# Editing a nanobody against Helicobacter YbeD

The target was the proposed lipoate regulatory protein YbeD from Helicobacter, or possibly one domain of it.

Target sequence: MDSNKPQITYPTLWEYRLITDDPRALLEQLPQILGRQDYKADLNHMSTHGKYTSLQLCLEVQSQEERDRLFSALSTHAFVKWVL

Starting nanobody, numbered sequentially rather than by an antibody scheme: EVQLVESGGGLVQPGGSLTLSCAASGFTTPPKAFAWYRQAPGKKRELVAGIIGADIFEYMDSVKGRFTISRDNAKNSVYLQMNSLRAEDTAVYYCATTRDPSSKYFDVWGQGTLVTVSS

Computed backbone of the complex, before any changes:
Amino acid sequence: MDSNKPQITYPTLWEYRLITDDPRALLEQLPQILGRQDYKADLNHMSTHGKYTSLQLCLEVQSQEERDRLFSALSTHAFVKWVL
Amino acid sequence: EVQLVESGGGLVQPGGSLTLSCAASGFTTPPKAFAWYRQAPGKKRELVAGIIGADIFEYMDSVKGRFTISRDNAKNSVYLQMNSLRAEDTAVYYCATTRDPSSKYFDVWGQGTLVTVSS
Repeated sequence: MDSNKPQITYPTLWEYRLITDDPRALLEQLPQILGRQDYKADLNHMSTHGKYTSLQLCLEVQSQEERDRLFSALSTHAFVKWVL
Repeated sequence: EVQLVESGGGLVQPGGSLTLSCAASGFTTPPKAFAWYRQAPGKKRELVAGIIGADIFEYMDSVKGRFTISRDNAKNSVYLQMNSLRAEDTAVYYCATTRDPSSKYFDVWGQGTLVTVSS
């Protein structure tokens, strides 16, 4: 997203989509991963096999620095298989 | 150097259909995952659909049943079939993939293709 890229005005609501095979454990860890509790998290089932669960995580971020920090914390966590 | 080039955007009436294409090149190993994202002016980028491997699909709720992501590994391409289009689907659509097969997130992006749904 390099040429003609959109600007983001902060603060803004930001959504992360997480793929996990242990959704309850991920939900329990979210406050530690994010360092906060003021977020909304919803679980959805994925595919006909049901092996993985999609978690929709929405929260207000104050800056690109915060957005990138949260992304890094989520994408490196053992219970997160993919960040969409 | 991995490169993604989107195509297929355009102006369409509500209720219409479009197929977006994303051609991928420069891979040393076939990408594990692809996704389509979209961004309307002044709005945040949002996931539309994702495909991981052969059998993991994810769609945002507002497009379930209307949009279908698919891939053709022989052509190194990924597609987004968009049916029953609505005005709120108006956005620039971006294709995304991973450079490194061990990655858990998307770090290669295309330039985007504009979809306008207007009567």

Every structure and every effect on binding described here came from computation, not from an experiment.

## CDR2 and neighboring loops

Trial 1 made the edit p.Ile56Leu in the binder's CDR2, and predicted affinity was essentially unchanged. Isoleucine had rested against target Met46 and Tyr52, whereas leucine kept Tyr52 and exchanged Met46 for Ile19. Trading one hydrophobic neighbor for another apparently came out even. The starting design remained the parent sequence, meaning the best design so far, to which the next edits were applied.

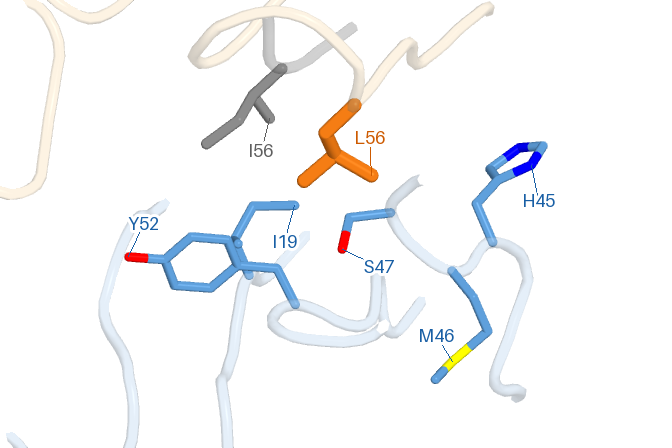
The edit p.Ile56Leu near target Ile19, Met46 and Tyr52, with the old side chain in gray, the new one in orange and target residues in blue. Each close-up shows one of several predicted models, with close polar atoms joined by dashes; some don't hold up in repeat predictions, and the text doesn't count them.

Trial 2 combined p.Ile52Trp, p.Asp55Leu, p.Ile56Tyr and p.Ser103Asn, giving a far poorer predicted binder. In the parent sequence, Ile52 lay against target Trp82 and Ile56 against Met46 and Tyr52, while binder Asp55 and Ser103 only grazed the surface. The variant could not be placed reliably on the target. Two large aromatics may have crowded sites that accommodated isoleucine, but no single edit could be blamed.

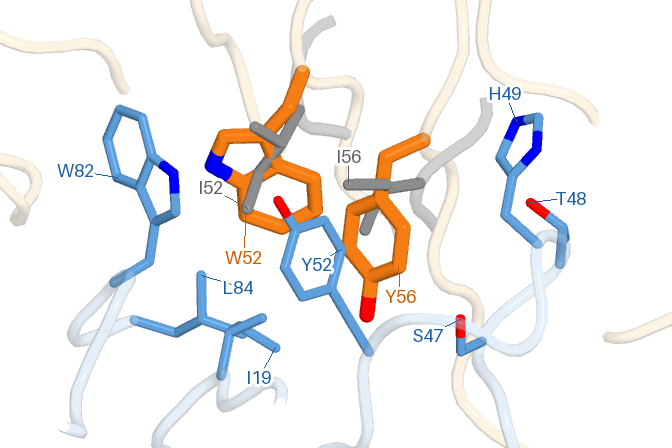
The edits p.Ile56Tyr and p.Ile52Trp, with target Ile19, Tyr52, Trp82 and Leu84.

## CDR3 and the surface around target Trp82

Trial 3 introduced p.Phe57Trp, p.Ser103Leu, p.Lys104Ser and p.Tyr105Ile, and predicted affinity fell. Binder Lys104 had donated hydrogen bonds to the target backbone at Ser75, His77 and Val80, leaned on Lys81, and paired its own backbone with that of Val83. Beside it, binder Tyr105 had met target Phe71. The variant's binding position was uncertain, though serine was probably too short to replace the lysine's side-chain bonds.

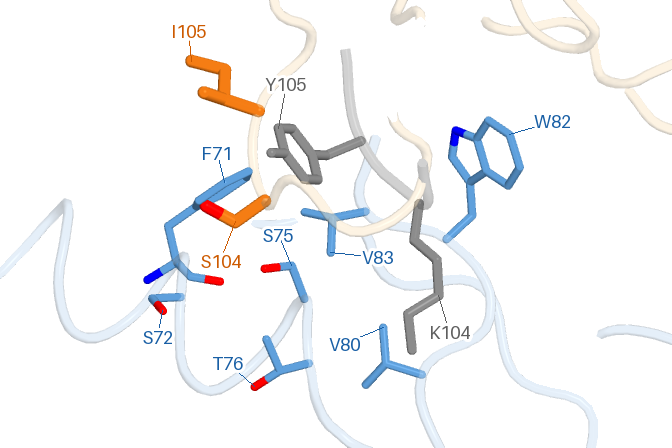
The edits p.Lys104Ser and p.Tyr105Ile, overlaid on the parent sequence's pose, with target Phe71, Ser75 and Val80.

Trial 4, pairing p.Ser103Ile with p.Lys104Tyr, was computed to be unfavorable. Binder Ser103 had only brushed target Trp82, so Lys104 had much more to lose. With both changed and no dependable model of the complex, their contributions could not be separated.

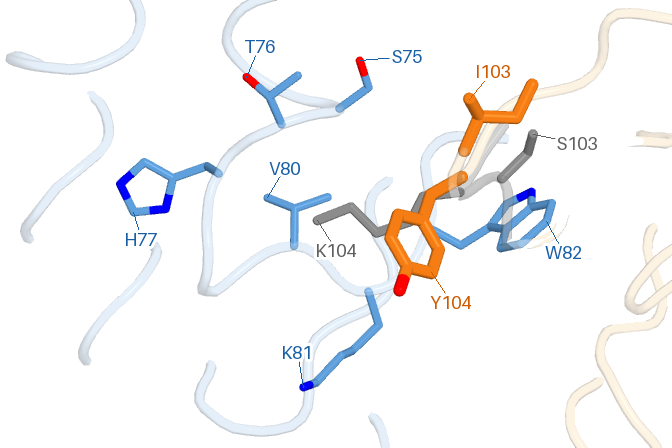
The edits p.Lys104Tyr and p.Ser103Ile beside target Ser75, His77, Val80 and Trp82.

Trial 5 tested p.Lys104Phe alone and produced a poorer predicted binder, with no well-defined placement. Lysine had reached the spot where a target helix gave way to a loop. Such places often expose backbone carbonyl oxygens, which suit a positively charged amino group. A phenyl ring has neither that charge nor a hydrogen bond donor, which plausibly explained the loss.

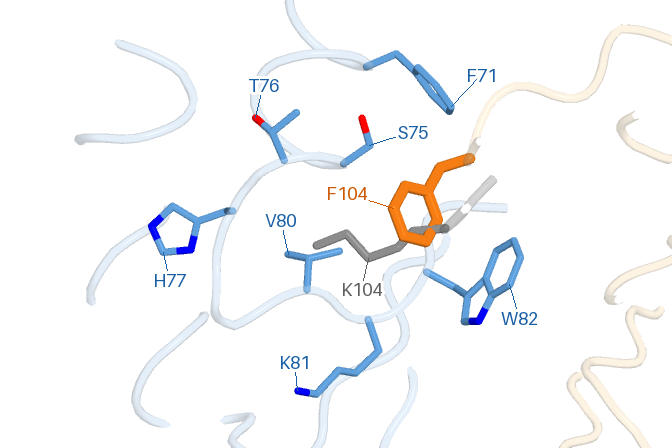
The edit p.Lys104Phe among target Ser75, His77, Val80 and Lys81.

In trial 6, p.Ile52Phe and p.Phe106Ile together lowered predicted affinity. Binder Ile52 had touched target Trp82, and binder Phe106 had covered target Leu84. Both positions stayed hydrophobic, suggesting that shape mattered at one or both, but the new contacts were too uncertain to read.

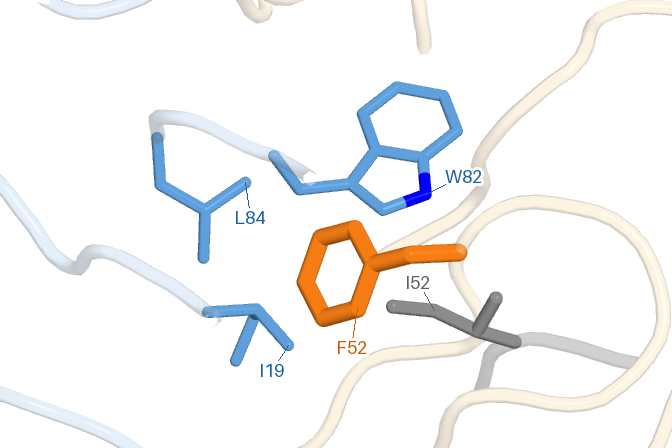
The edit p.Ile52Phe with target Ile19, Trp82 and Leu84.

Trial 7 brought together p.Lys32Met, p.Ile56Asn, p.Tyr59Trp and p.Lys104Trp, and predicted affinity fell sharply. Previously, binder Lys32 in CDR1 had lain along target Trp82, and the backbone of binder Tyr59 had hydrogen bonded to target Arg17. No trustworthy arrangement emerged for the variant. Losing the amino group at 104 and putting a polar amide at the hydrophobic position 56 were both possible causes.

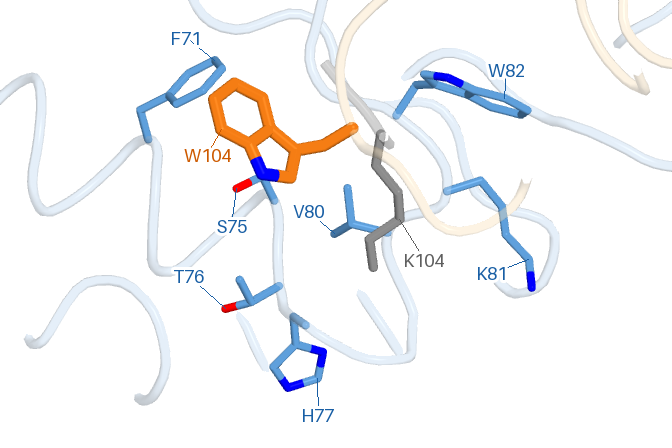
The edit p.Lys104Trp near target Phe71, Ser75, His77 and Val80.

The single edit of trial 8, p.Lys104Met, was computed to be unfavorable. Methionine is long and flexible like lysine, but it cannot donate side-chain hydrogen bonds to the target backbone. Although the complex was not modelled with confidence, this comparison suggested that lysine's charged tip mattered beyond the packing of its carbon chain.

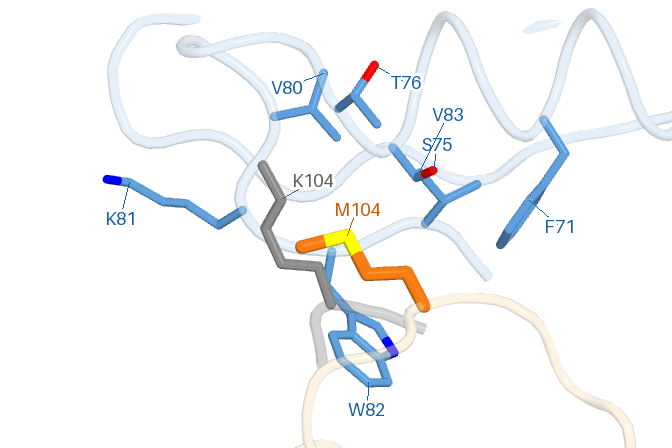
The edit p.Lys104Met alongside target Ser75, Val80, Lys81 and Val83.

Trial 9 made p.Lys104Tyr by itself, and the result was a poorer predicted binder. Its placement was again unreliable. Tyrosine's hydroxyl can donate a hydrogen bond, but a neutral group on a rigid ring was presumably a weak substitute for an amino group shared among neighboring carbonyls. None of the edits up to this point was carried forward.

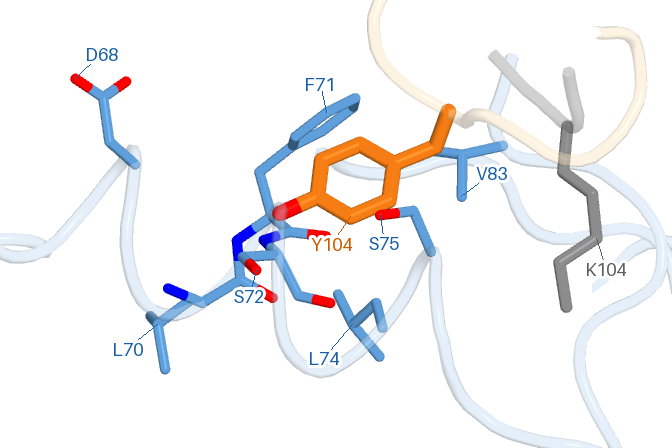
The edit p.Lys104Tyr, overlaid on the parent sequence's pose, with target Phe71, Leu74, Ser75 and Val83.

## CDR2, the target's strands and its His49 loop

Trial 10 made p.Ile52Leu, and predicted affinity rose. Isoleucine had contacted target Trp82, while leucine also reached Ile19 and Leu84. Elsewhere, binder Asp55 settled against target His49. Leucine branches one carbon farther from the backbone, which probably let the same volume fit this hydrophobic strand surface better. The variant became the parent sequence.

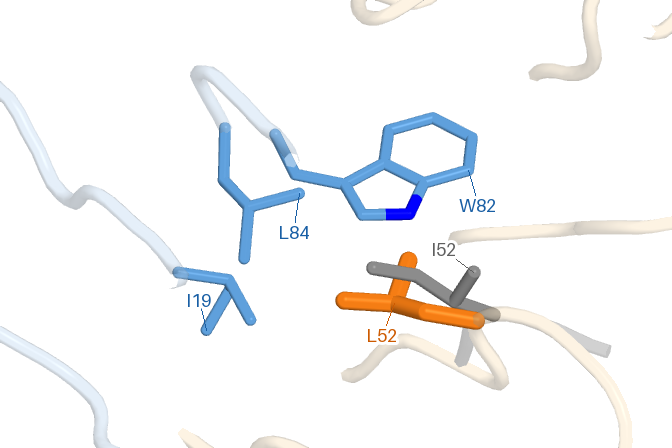
The edit p.Ile52Leu with target Ile19, Trp82 and Leu84.

Trial 11 added p.Ile56Leu and p.Glu58Val, a pair computed to be favorable. Position 56 stayed against target Tyr52. Binder Glu58 had formed a salt bridge with target Arg17, hydrogen bonded to Ser54 and touched Leu84, whereas valine met Thr48 instead. The nanobody shifted, and its Phe57 and Tyr59 formed main-chain hydrogen bonds with the backbones of target His49 and Ser47, respectively. Framework Leu47 gained target Met46, while binder Asp55 lost its packing against His49.

Giving up the salt bridge may have allowed a better fit along this loop while avoiding the cost of stripping water from a carboxylate. The neutral result of trial 1 pointed toward position 58, although that edit was never tested alone. Both edits entered the parent sequence.

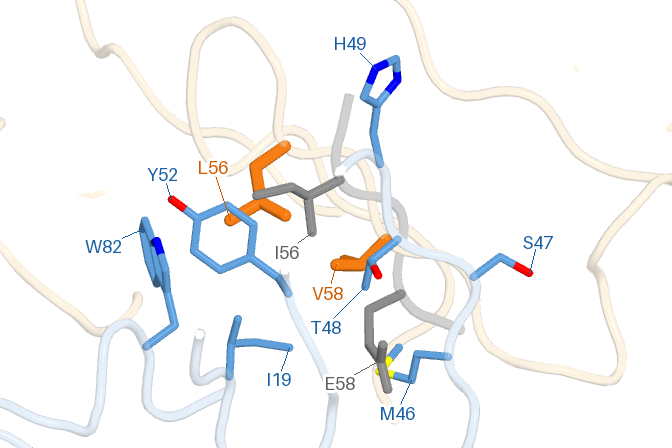
The edits p.Glu58Val and p.Ile56Leu near target Ser47, Thr48, His49 and Tyr52.

## Across the three CDRs

Trial 12 tried p.Phe57Trp with p.Ser103Leu, leaving predicted affinity about level. Tryptophan lay against target His49, where phenylalanine had made a backbone hydrogen bond, and position 103 still only skimmed target Trp82. Binder Leu56 picked up target Ile19, but framework Lys44 lost a hydrogen bond to the backbone of target Leu13. Gains and losses seemed to cancel, and the parent sequence was kept.

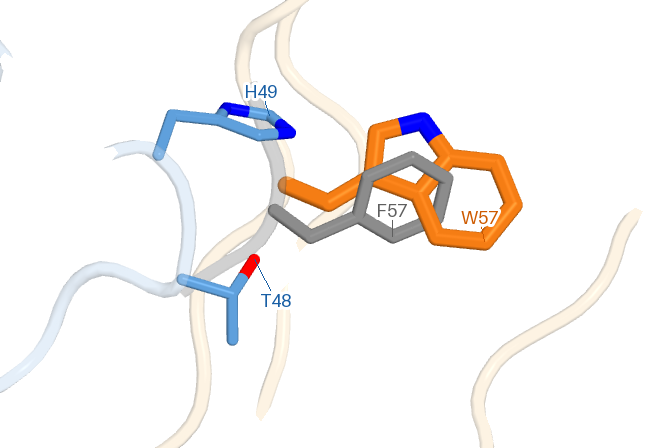
The edit p.Phe57Trp beside target Thr48 and His49.

Trial 13 combined p.Tyr59Gln, p.Ser103Tyr, p.Lys104Asn and p.Tyr105Phe, and was computed to be strongly unfavorable. The binder moved on the target. Its Asn104 sat against target Phe71, without lysine's bonds to His77, Val80 and Val83, while Phe105 left Phe71 and scarcely reached Arg67. Binder Gln59 lacked the backbone pairing with target Ser47, and Tyr103 found no lasting partner.

Binder Val58 gained target Ile19, but Lys44, Leu52 and Thr98 each lost an interaction. The disruption fitted an anchoring role for Lys104, though the other edits may have contributed. None was retained.

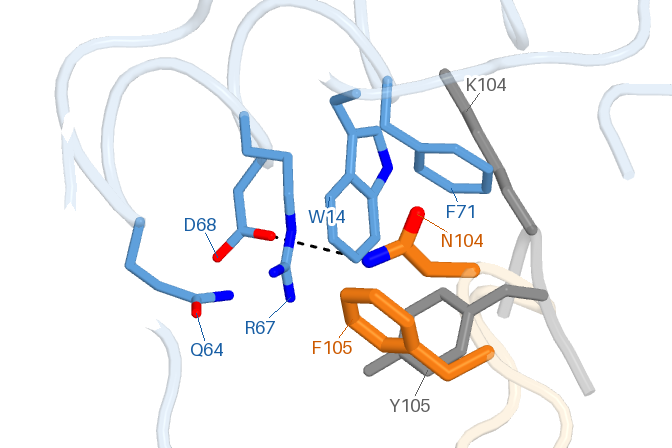
The edits p.Lys104Asn and p.Tyr105Phe, with the earlier binder overlaid on the new pose, near target Arg67, Asp68 and Phe71.

Trial 14 made p.Ala54Pro, p.Phe57Trp, p.Thr98Asn and p.Ser103Leu, yielding a better predicted binder. As in trial 12, binder Trp57 met target His49, Leu56 gained Ile19 and Leu103 stayed marginal. Binder Tyr105 also reached target Ser75. Position 54 had no consistent target contact before or after, and Asn98 touched target Trp82 less than threonine had.

The comparison with trial 12 implicated p.Ala54Pro, p.Thr98Asn or both, perhaps in concert with the other edits, but their own contacts did not explain the gain. Proline may have stiffened CDR2 in a useful shape. All four edits joined the parent sequence.

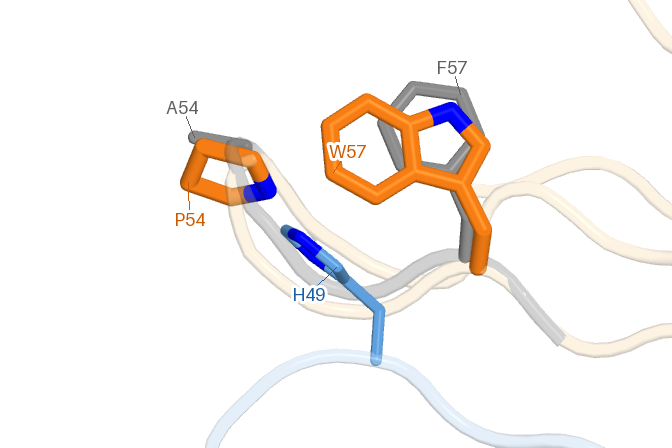
The edits p.Phe57Trp and p.Ala54Pro, shown with target His49.

Trial 15 placed p.Thr29Ser in CDR1 and was computed to be roughly neutral. Neither side chain engaged the target steadily, so removing a methyl group probably changed little at the interface. The edit was not kept.

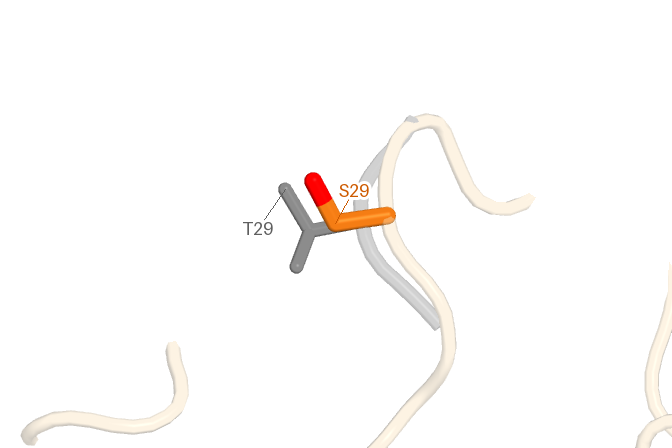
The edit p.Thr29Ser, with no target residue near enough to draw.

Trial 16 applied p.Leu52Ile, p.Leu56Ile, p.Trp57Phe and p.Val58Glu, and predicted affinity fell steeply. All four restored starting residues. The isoleucines kept the leucines' target partners, but Phe57 lost hold of target His49. Glu58 recovered its salt bridge with target Arg17 and its hydrogen bond to Ser54.

Binder Lys64 gained target His45 and Asn98 gained Trp82, yet binder Tyr59 lost its backbone bond to target Ser47, and framework Leu47 and Asp61 came away from target Met46. This mirrored trial 11 and suggested that the salt bridge competed with a better fit along the loop, although no edit was isolated. The parent sequence stood.

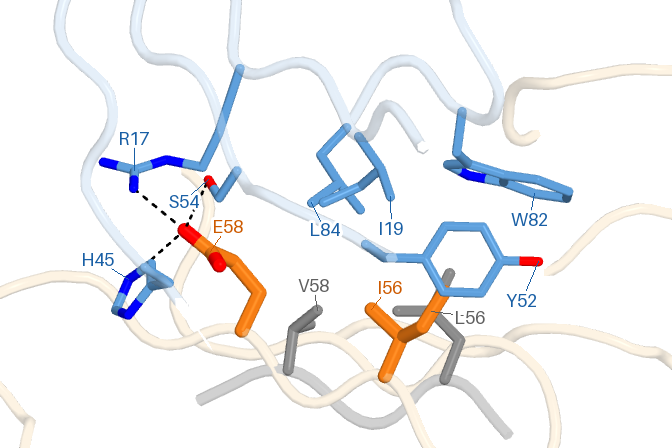
The edits p.Val58Glu and p.Leu56Ile with target Arg17, Ile19, Tyr52 and Ser54.

## The whole interface

The best design came from trial 14 and carried p.Ile52Leu, p.Ala54Pro, p.Ile56Leu, p.Phe57Trp, p.Glu58Val, p.Thr98Asn and p.Ser103Leu. It was a far better predicted binder than the starting nanobody, with a confidently modelled interface.

Final sequence: EVQLVESGGGLVQPGGSLTLSCAASGFTTPPKAFAWYRQAPGKKRELVAGILGPDLWVYMDSVKGRFTISRDNAKNSVYLQMNSLRAEDTAVYYCATNRDPSLKYFDVWGQGTLVTVSS

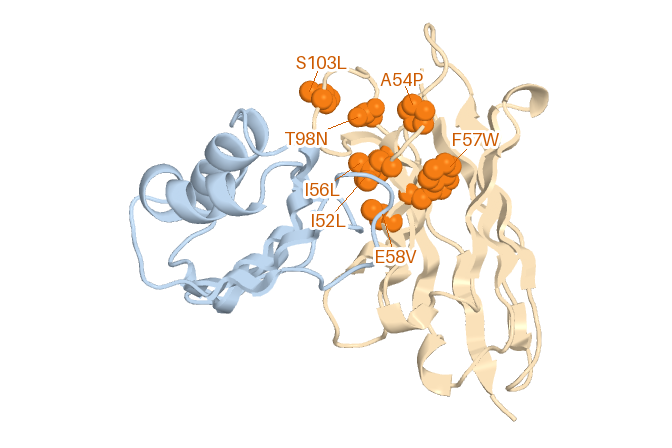
The whole final complex, with the target in pale blue, the binder in pale orange and side chains that differ from the start as orange spheres.

In CDR3, the predictions favored lysine at 104, bonded to the target backbone at His77, Val80 and Val83 and accompanied by Tyr105 on target Phe71 and Ser75. Over target Trp82 and Leu84, they favored hydrophobic cover from binder Leu52 and Phe106, supported by the unedited Ala33, Tyr37 and Leu47. Either leucine or isoleucine served at 56 against target Tyr52.

Along the target loop from His45 to His49, the preferred designs had a small nonpolar valine at binder position 58 and backbone pairing between binder Tyr59 and target Ser47. Binder Asp55, Trp57, Asp61 and Lys64 completed that surface in the final model.

The predictions disfavored every variant that replaced Lys104, as well as the combinations that put an aromatic at 52 or restored glutamate at 58. Overall, they favored well-fitted aliphatic side chains and hydrogen bonds to the target's backbone over keeping the salt bridge to target Arg17.